# Fitting a minibinder to the helices of a DUF4298 protein

The surface this binder covers is built almost entirely from helices. It belongs to a DUF4298 domain-containing protein from Pseudomonadota, and it mixes aromatic rings and small hydrophobic side chains with polar and charged ones, many of them acidic.

The target sequence, possibly one domain of a larger protein: MLSEQRLQQIAKMENILNQAEALMAEMEALQEKWQALQPEMGELFEYYFNGDWREDYAAFDEGEIPAGTPCGVLSEDAVYNLVASQQGIAETWIELAEKVQK

The starting minibinder, 77 residues long: MKVDMKIIRKGKRIIFVRIRIEHRGRLYKFLVSARRNDDGSISLRGTKLDKGEVDDEIEEALEELYEEIERIAEELL

Modelled complex:
Amino acid sequence: MLSEQRLQQIAKMENILNQAEALMAEMEALQEKWQALQPEMGELFEYYFNGDWREDYAAFDEGEIPAGTPCGVLSEDAVYNLVASQQGIAETWIELAEKVQK
Amino acid sequence: MKVDMKIIRKGKRIIFVRIRIEHRGRLYKFLVSARRNDDGSISLRGTKLDKGEVDDEIEEALEELYEEIERIAEELL
């Protein structure tokens, strides 16, 4: 029979393992969603950088879009903030990947 | 101090530049946009990609990088 101290250590390690396994499963699911969304994000970015976004923004600013139309995409910051958020996440993941592989 | 700068997106009137600065064992990460305004001027906007403050040395480096990015944007946009 193991000592109480050793049994407490096993319980602690078991709890850490369970938390880590749950986190890894959530991470895999999010990565799959992120990968799957890439083509649509690419369309959004193309609209913003090279497409009609600026013309549509001007129309919005002049009140030419019907009331009740969801157009948060036409806010000045929405796509900018999305690009920044994705880049920041990607940079952190590069750092994490390097730490794991060391 | 080690600086790595890359254009990650280029549009008709705007570019986005990712900046990494490694200084004294710490990595600082930024996104800078440069936009051609209707009046022909270039507007810059910088966003720190992680939380935390920067010291004066990083601020000075950013100011120099902003000048370089503006020159790049004048040529590309």

Every structure and binding effect here is a model's prediction, and none is an experimental finding. Each design adds mutations to the parent, meaning the best binder so far. The first parent is the starting sequence, which has no reliably modelled position on the target.

## The face of the binder's sheet

In the Arg45Tyr variant, the binder's predicted hold on the target is weaker. This mutation replaces a positive charge on strand 4 with an aromatic ring. Neither version docks convincingly, so there are no contacts to explain the drop. Arg45 stays.

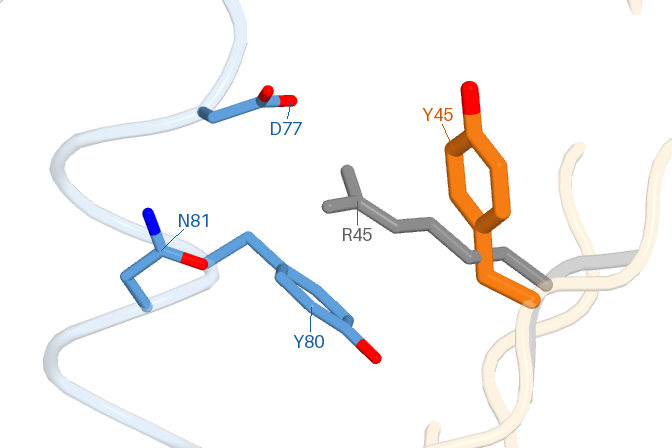
Arg45Tyr near target Asp77, Tyr80 and Asn81, with the old side chain in gray, the new one in orange and target residues in blue. Only one of the repeated predictions is pictured each time, with dashes for its possible hydrogen bonds; the discussion ignores those that don't recur across predictions.

Here is the call for Arg13Phe, Leu27Arg and Lys29Pro together: predicted binding is up. The binder now settles into a defined pose. Phe13, in a loop, rests against target Arg54, while on strand 3 Arg27 forms a salt bridge with target Glu98 and Pro29 lies against target Glu91. A ring suits arginine's flat charged group, and a positive side chain suits glutamate, though the credit cannot be divided. This becomes the parent.

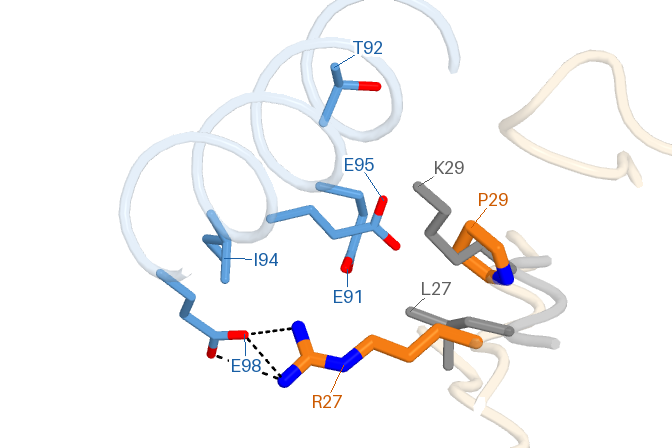
Lys29Pro and Leu27Arg beside target Glu91, Thr92, Ile94, Glu95 and Glu98.

Phe16His and Ser33Asn, placed in the parent, shift modelled binding unfavorably. His16 on strand 2 keeps phenylalanine's contacts with target Phe49, Tyr80 and Val83. Asn33 on strand 3 still touches target Tyr80 and adds a hydrogen bond to target Tyr48. Other contacts form, but binder Arg18 and Arg20 stop packing on target Gln87 and Glu91. A polar histidine may suit this greasy spot less well, and the pair is dropped.

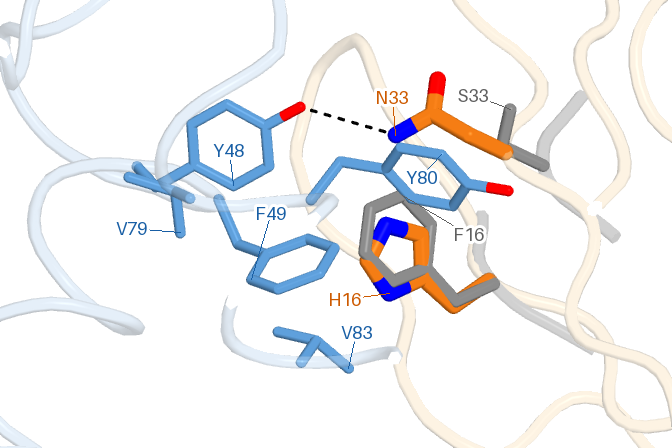
Phe16His and Ser33Asn among target Tyr48, Phe49, Val79, Tyr80 and Val83.

With Arg9Ile, the computed hold on the target is weaker. Arg9 on strand 1 lies against target Phe45 and Phe49, and with isoleucine the binder no longer docks reliably. Hydrophobicity alone seems insufficient: a short, branched side chain may not reach across those rings. The parent keeps Arg9.

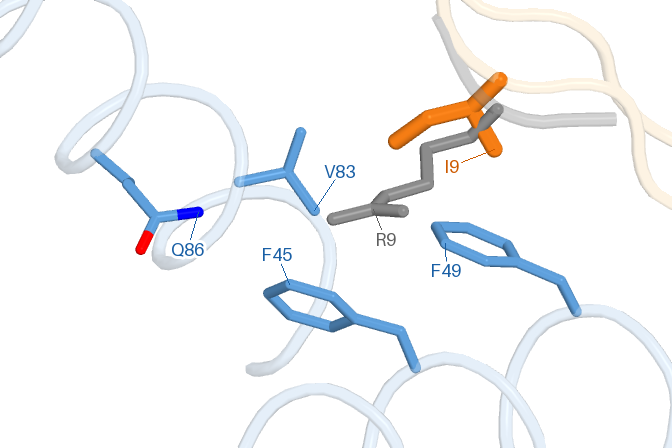
Arg9Ile with target Phe45, Phe49, Val83 and Gln86.

## The strands and their flanking loops

For Leu49Val, the prediction is that binding is about flat. The binder's Leu49, in the loop after strand 4, nestles against target Ala84, Gln87 and Gly88, whereas the shorter valine makes no lasting contact. Binder Ile8 and Leu31 now meet target Gln87 while some other contacts lapse, so rearrangement may offset the loss. Leucine stays.

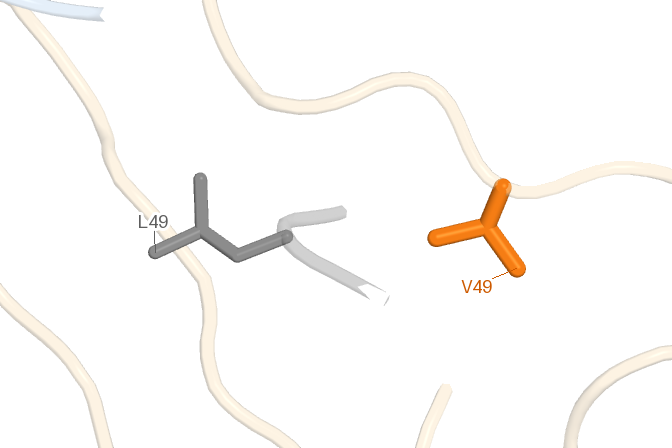
Leu49Val, with the old binder laid onto the new pose and no target residue close enough to draw.

Adding Arg20Tyr and Ser33Pro shifts predicted binding sharply for the worse. The model can no longer place the binder with confidence. In the parent, Arg20 on strand 2 makes a salt bridge with target Glu91, and Ser33 touches target Tyr80. Tyrosine cannot supply the charge, and proline lacks the backbone NH that strands use to pair. Either could be responsible, and neither is kept.

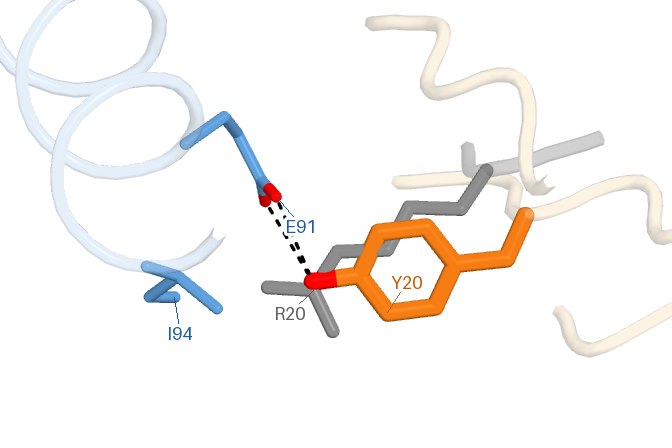
Arg20Tyr next to target Glu91 and Ile94.

In the Leu31Met variant, the expected hold on the target is essentially unchanged. Like leucine, methionine on strand 3 covers target Tyr80, Val83 and Ala84, although the backbone hydrogen bond to Tyr80 is gone. The patch appears to accept either hydrophobic side chain. With no gain, Leu31 remains.

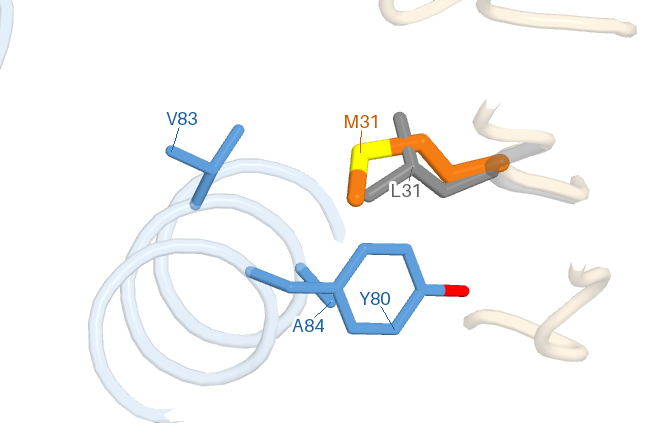
Leu31Met against target Tyr80, Val83 and Ala84.

The call for Arg9Leu with Phe13Asn is that predicted binding is far down. The pair replaces Arg9, which lies on target Phe45 and Phe49, and Phe13, which lies on target Arg54, and no dependable pose survives. Both positions lose a broad, flat group, a plausible but unproven cause. The parent stands.

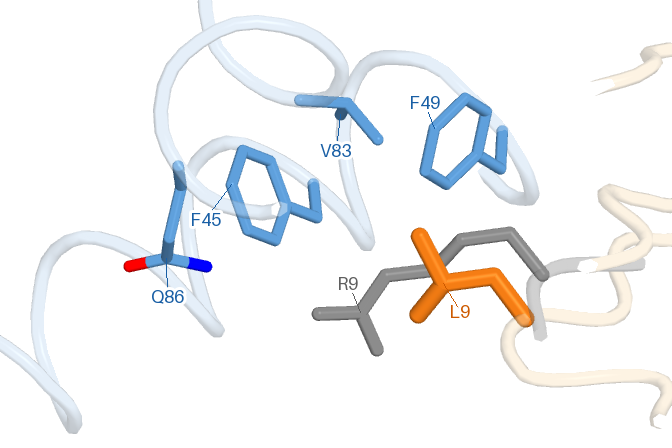
Arg9Leu near target Phe45, Phe49, Val83 and Gln86.

Lys10Arg, Leu31Glu and Arg45Phe together move modelled binding strongly in the unfavorable direction. Docking again becomes uncertain. Lys10 only grazes target Phe49 and Asn50, so the other mutations are likelier causes. Glu31 brings a charge to leucine's hydrophobic patch, and Phe45 cannot reproduce the salt bridge from binder Arg45 to target Asp77. All are discarded.

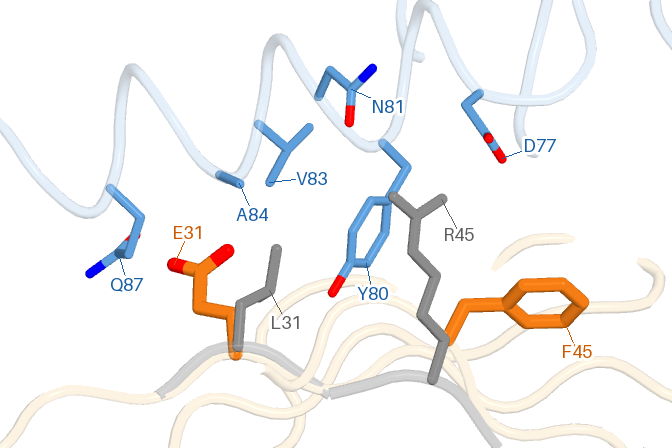
Arg45Phe and Leu31Glu, laid onto the earlier design's pose, with target Asp77, Tyr80, Asn81, Val83, Ala84 and Gln87.

## Around strand 4 and the loop beyond it

With Asp50Asn, the binder's predicted grip is stronger. This loop residue makes no persistent contact with the target in either form, so contacts do not explain the gain. Removing a negative charge may help against an acidic partner. The design becomes the parent.

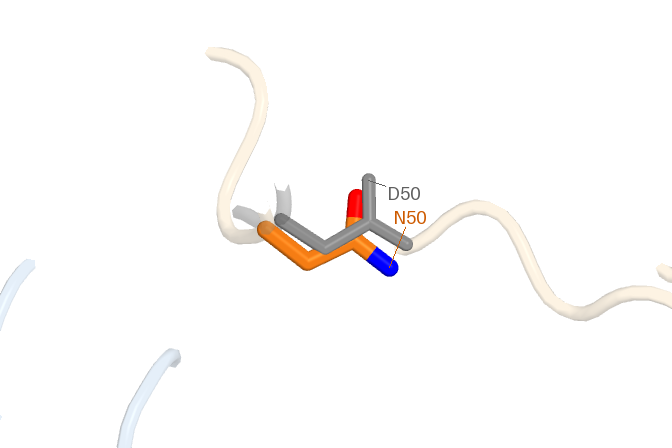
Asp50Asn, with no target residue near enough to be drawn.

For Arg45Gln with Leu49Tyr, computed binding is down. Gln45 still lies against target Tyr80 and hydrogen bonds to it, but gives up the salt bridge with target Asp77. Tyr49 hydrogen bonds to the backbone of target Ala84 and touches Gly88, without leucine's packing on Ala84 and Gln87. The new hydrogen bonds apparently fail to repay these losses, and the pair is set aside.

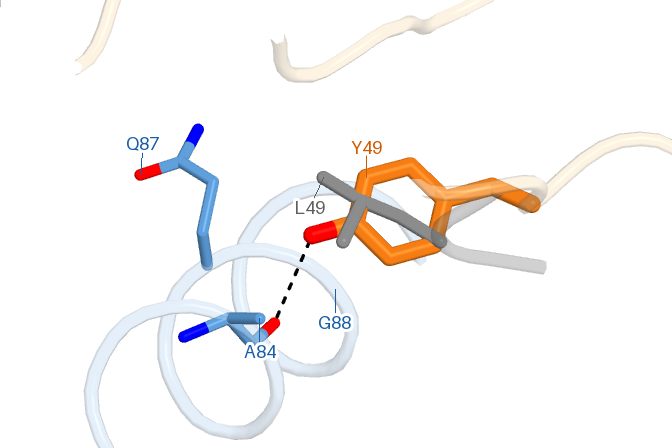
Leu49Tyr beside target Ala84, Gln87 and Gly88.

Ser33Ala, placed in the parent, leaves predicted binding about where it was. Alanine sits against target Tyr80 as serine does, though binder Leu49 slips off target Gly88. The serine hydroxyl therefore looks dispensable, but nothing is gained and Ser33 stays.

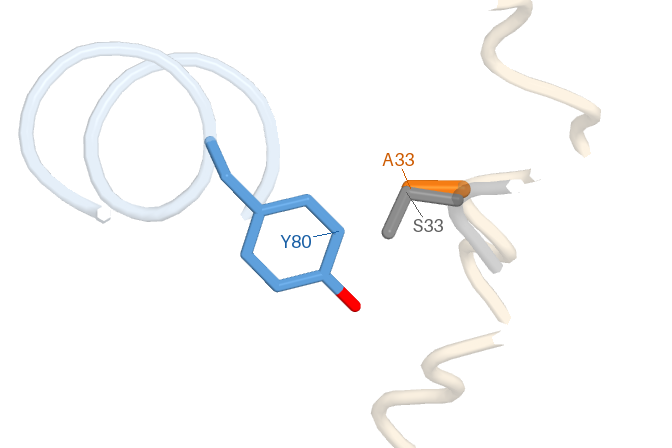
Ser33Ala next to target Tyr80.

In the variant with Ile8Met and Gly46Ser, the modelled hold is stronger. Before and after, position 8 on strand 1 only brushes target Val83 and Gln87, and position 46 on strand 4 only brushes target Tyr80. Elsewhere, binder Arg9 gains a salt bridge with target Glu46, and Leu49 loses touch with target Gly88. The benefit may be indirect, perhaps because serine steadies a strand better than glycine. Both mutations join the parent.

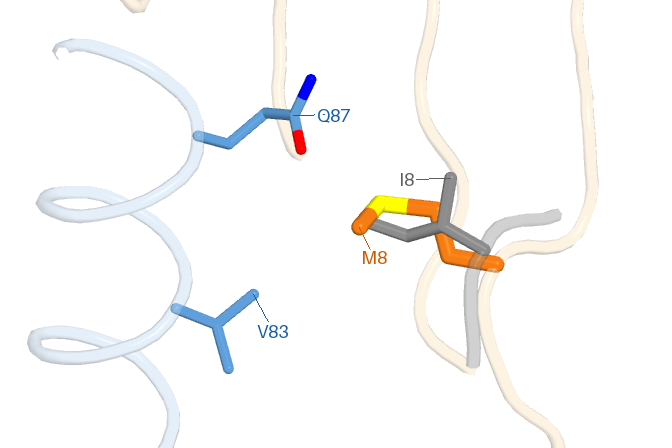
Ile8Met near target Val83 and Gln87.

Here is the prediction for Leu49Lys: binding is steeply down. Lysine abandons leucine's contacts with target Ala84 and Gln87. Other binder residues move onto them, but Arg9 loses its salt bridge, Phe16 leaves target Tyr48 and Arg27 leaves target Glu95. Valine also lost contact here at little cost, which suggests that the trouble is lysine's charge or length and the wider shift it causes. Leu49 is retained.

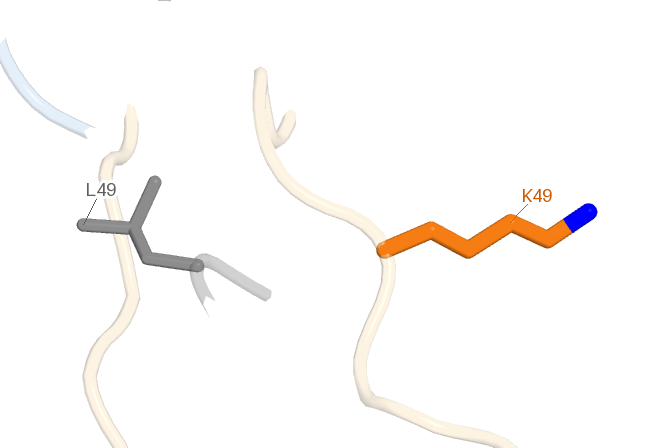
Leu49Lys, with the old binder laid onto the new pose and no target residue within drawing range.

## The first two strands and the aromatic patch

Lys10Arg, Ile14Leu and Ser33Gly, added together, shift expected binding unfavorably. Arg10 stays at the fringe of target Phe49 and Asn50, and Leu14 on strand 2 keeps isoleucine's contacts with target Tyr48 and Phe49. Gly33, however, hardly reaches target Tyr80, and binder Lys12 loses its hydrogen bonds to the backbone of target Asn50 and Gly51. Glycine may loosen the strand, though its effect is not isolated. None is carried forward.

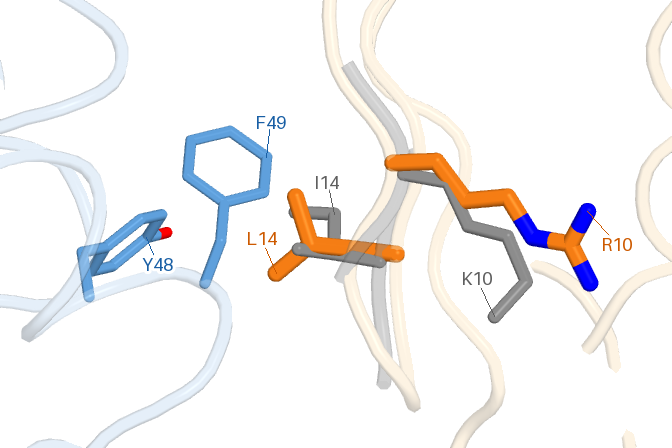
Ile14Leu and Lys10Arg beside target Tyr48 and Phe49.

With Ile14Glu and Lys48Gln, the predicted hold on the target is stronger. Glu14 gives up contact with target Phe49 but stays against Tyr48 and hydrogen bonds to it, a natural pairing of carboxylate and tyrosine hydroxyl. Position 48 on strand 4 has no stable target contact either way. Binder Met8 now packs on target Gln87 and Arg45 bonds to the backbone of target Glu76, while Arg9's salt bridge and Lys12's backbone-directed hydrogen bonds disappear. The pair shares the credit and enters the parent.

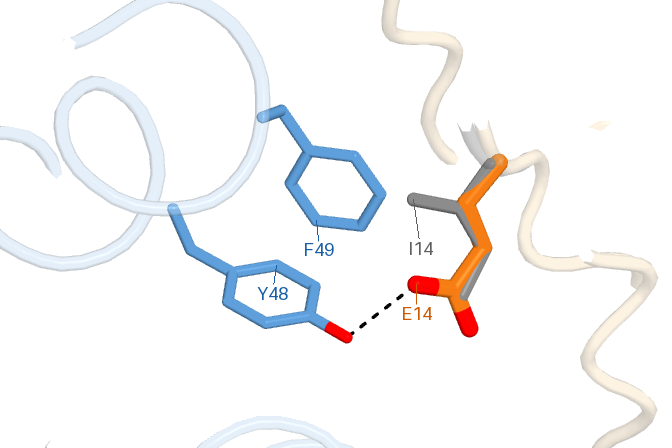
Ile14Glu with target Tyr48 and Phe49.

The call for Arg9Phe is that computed binding is roughly flat. Phenylalanine keeps the contacts with target Phe45 and Phe49 and adds Val83, while binder Phe16 picks up target Val79. Set beside the isoleucine and leucine designs, this suggests that reach and a flat surface matter more here than charge. The extra packing brings no clear gain, so Arg9 stays.

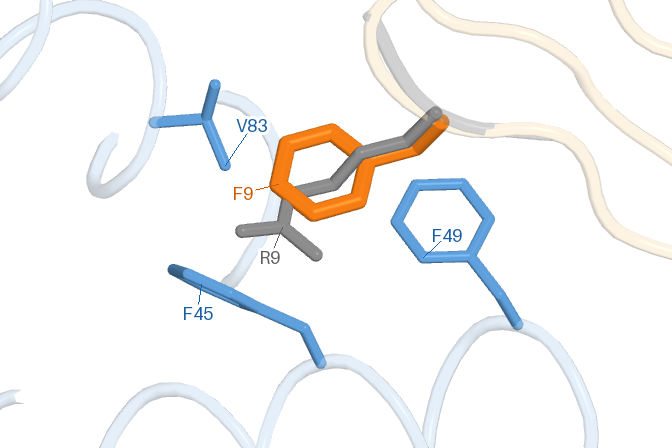
Arg9Phe against target Phe45, Phe49 and Val83.

Met8Ile, Arg9Phe and Ser33Ala, placed in the parent, leave predicted binding much as it was. Ile8 meets target Gln87 as methionine does, Phe9 again reaches target Phe45, Phe49 and Val83, and Ala33 stays on target Tyr80. Binder Arg45 adds a hydrogen bond to target Tyr48. The existing packing is largely preserved, and the parent is kept.

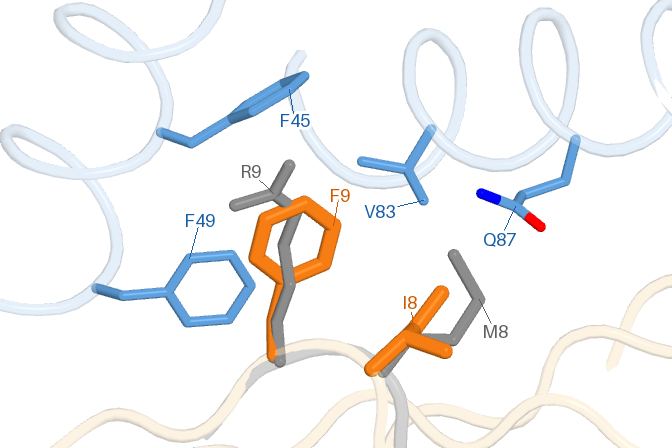
Arg9Phe and Met8Ile with target Phe45, Phe49, Val83 and Gln87.

## The whole interface

The best design carries Ile8Met, Arg13Phe, Ile14Glu, Leu27Arg, Lys29Pro, Gly46Ser, Lys48Gln and Asp50Asn. It docks confidently and is predicted to bind far better than the start.

Its sequence: MKVDMKIMRKGKFEIFVRIRIEHRGRRYPFLVSARRNDDGSISLRSTQLNKGEVDDEIEEALEELYEEIERIAEELL

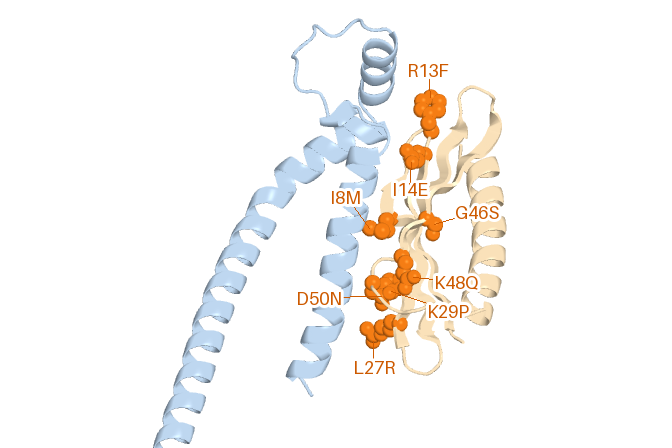
The final complex, with the target in pale blue, the binder in pale orange and side chains that differ from the start as orange spheres.

The predictions favor a hydrophobic center built around target Tyr80. Binder Phe16 covers target Phe49, Tyr80 and Val83, leucine or methionine at 31 covers Tyr80, Val83 and Ala84, and Thr47 hydrogen bonds to Tyr80. Serine or alanine fits at binder position 33, and leucine or valine at 49. Toward the target's aromatic patch, the models favor arginine or phenylalanine at 9. Phe13 against target Arg54 and Glu14 against target Tyr48 also belong to the best design, though each arrived with other mutations.

Around that center, the predictions favor positive charges facing the target's acids: binder Arg20 with Glu91, Arg27 with Glu98, Arg35 with Glu76 and Arg45 with Asp77. They also prefer asparagine to aspartate at binder position 50.

The clearest things to avoid in the binder, each predicted to weaken binding on its own, are isoleucine at 9, tyrosine at 45 and especially lysine at 49. On the weaker evidence of combined mutations, the models also disfavor polar residues at 16 and 31, proline or glycine at 33, and the loss of Phe13 or Arg20.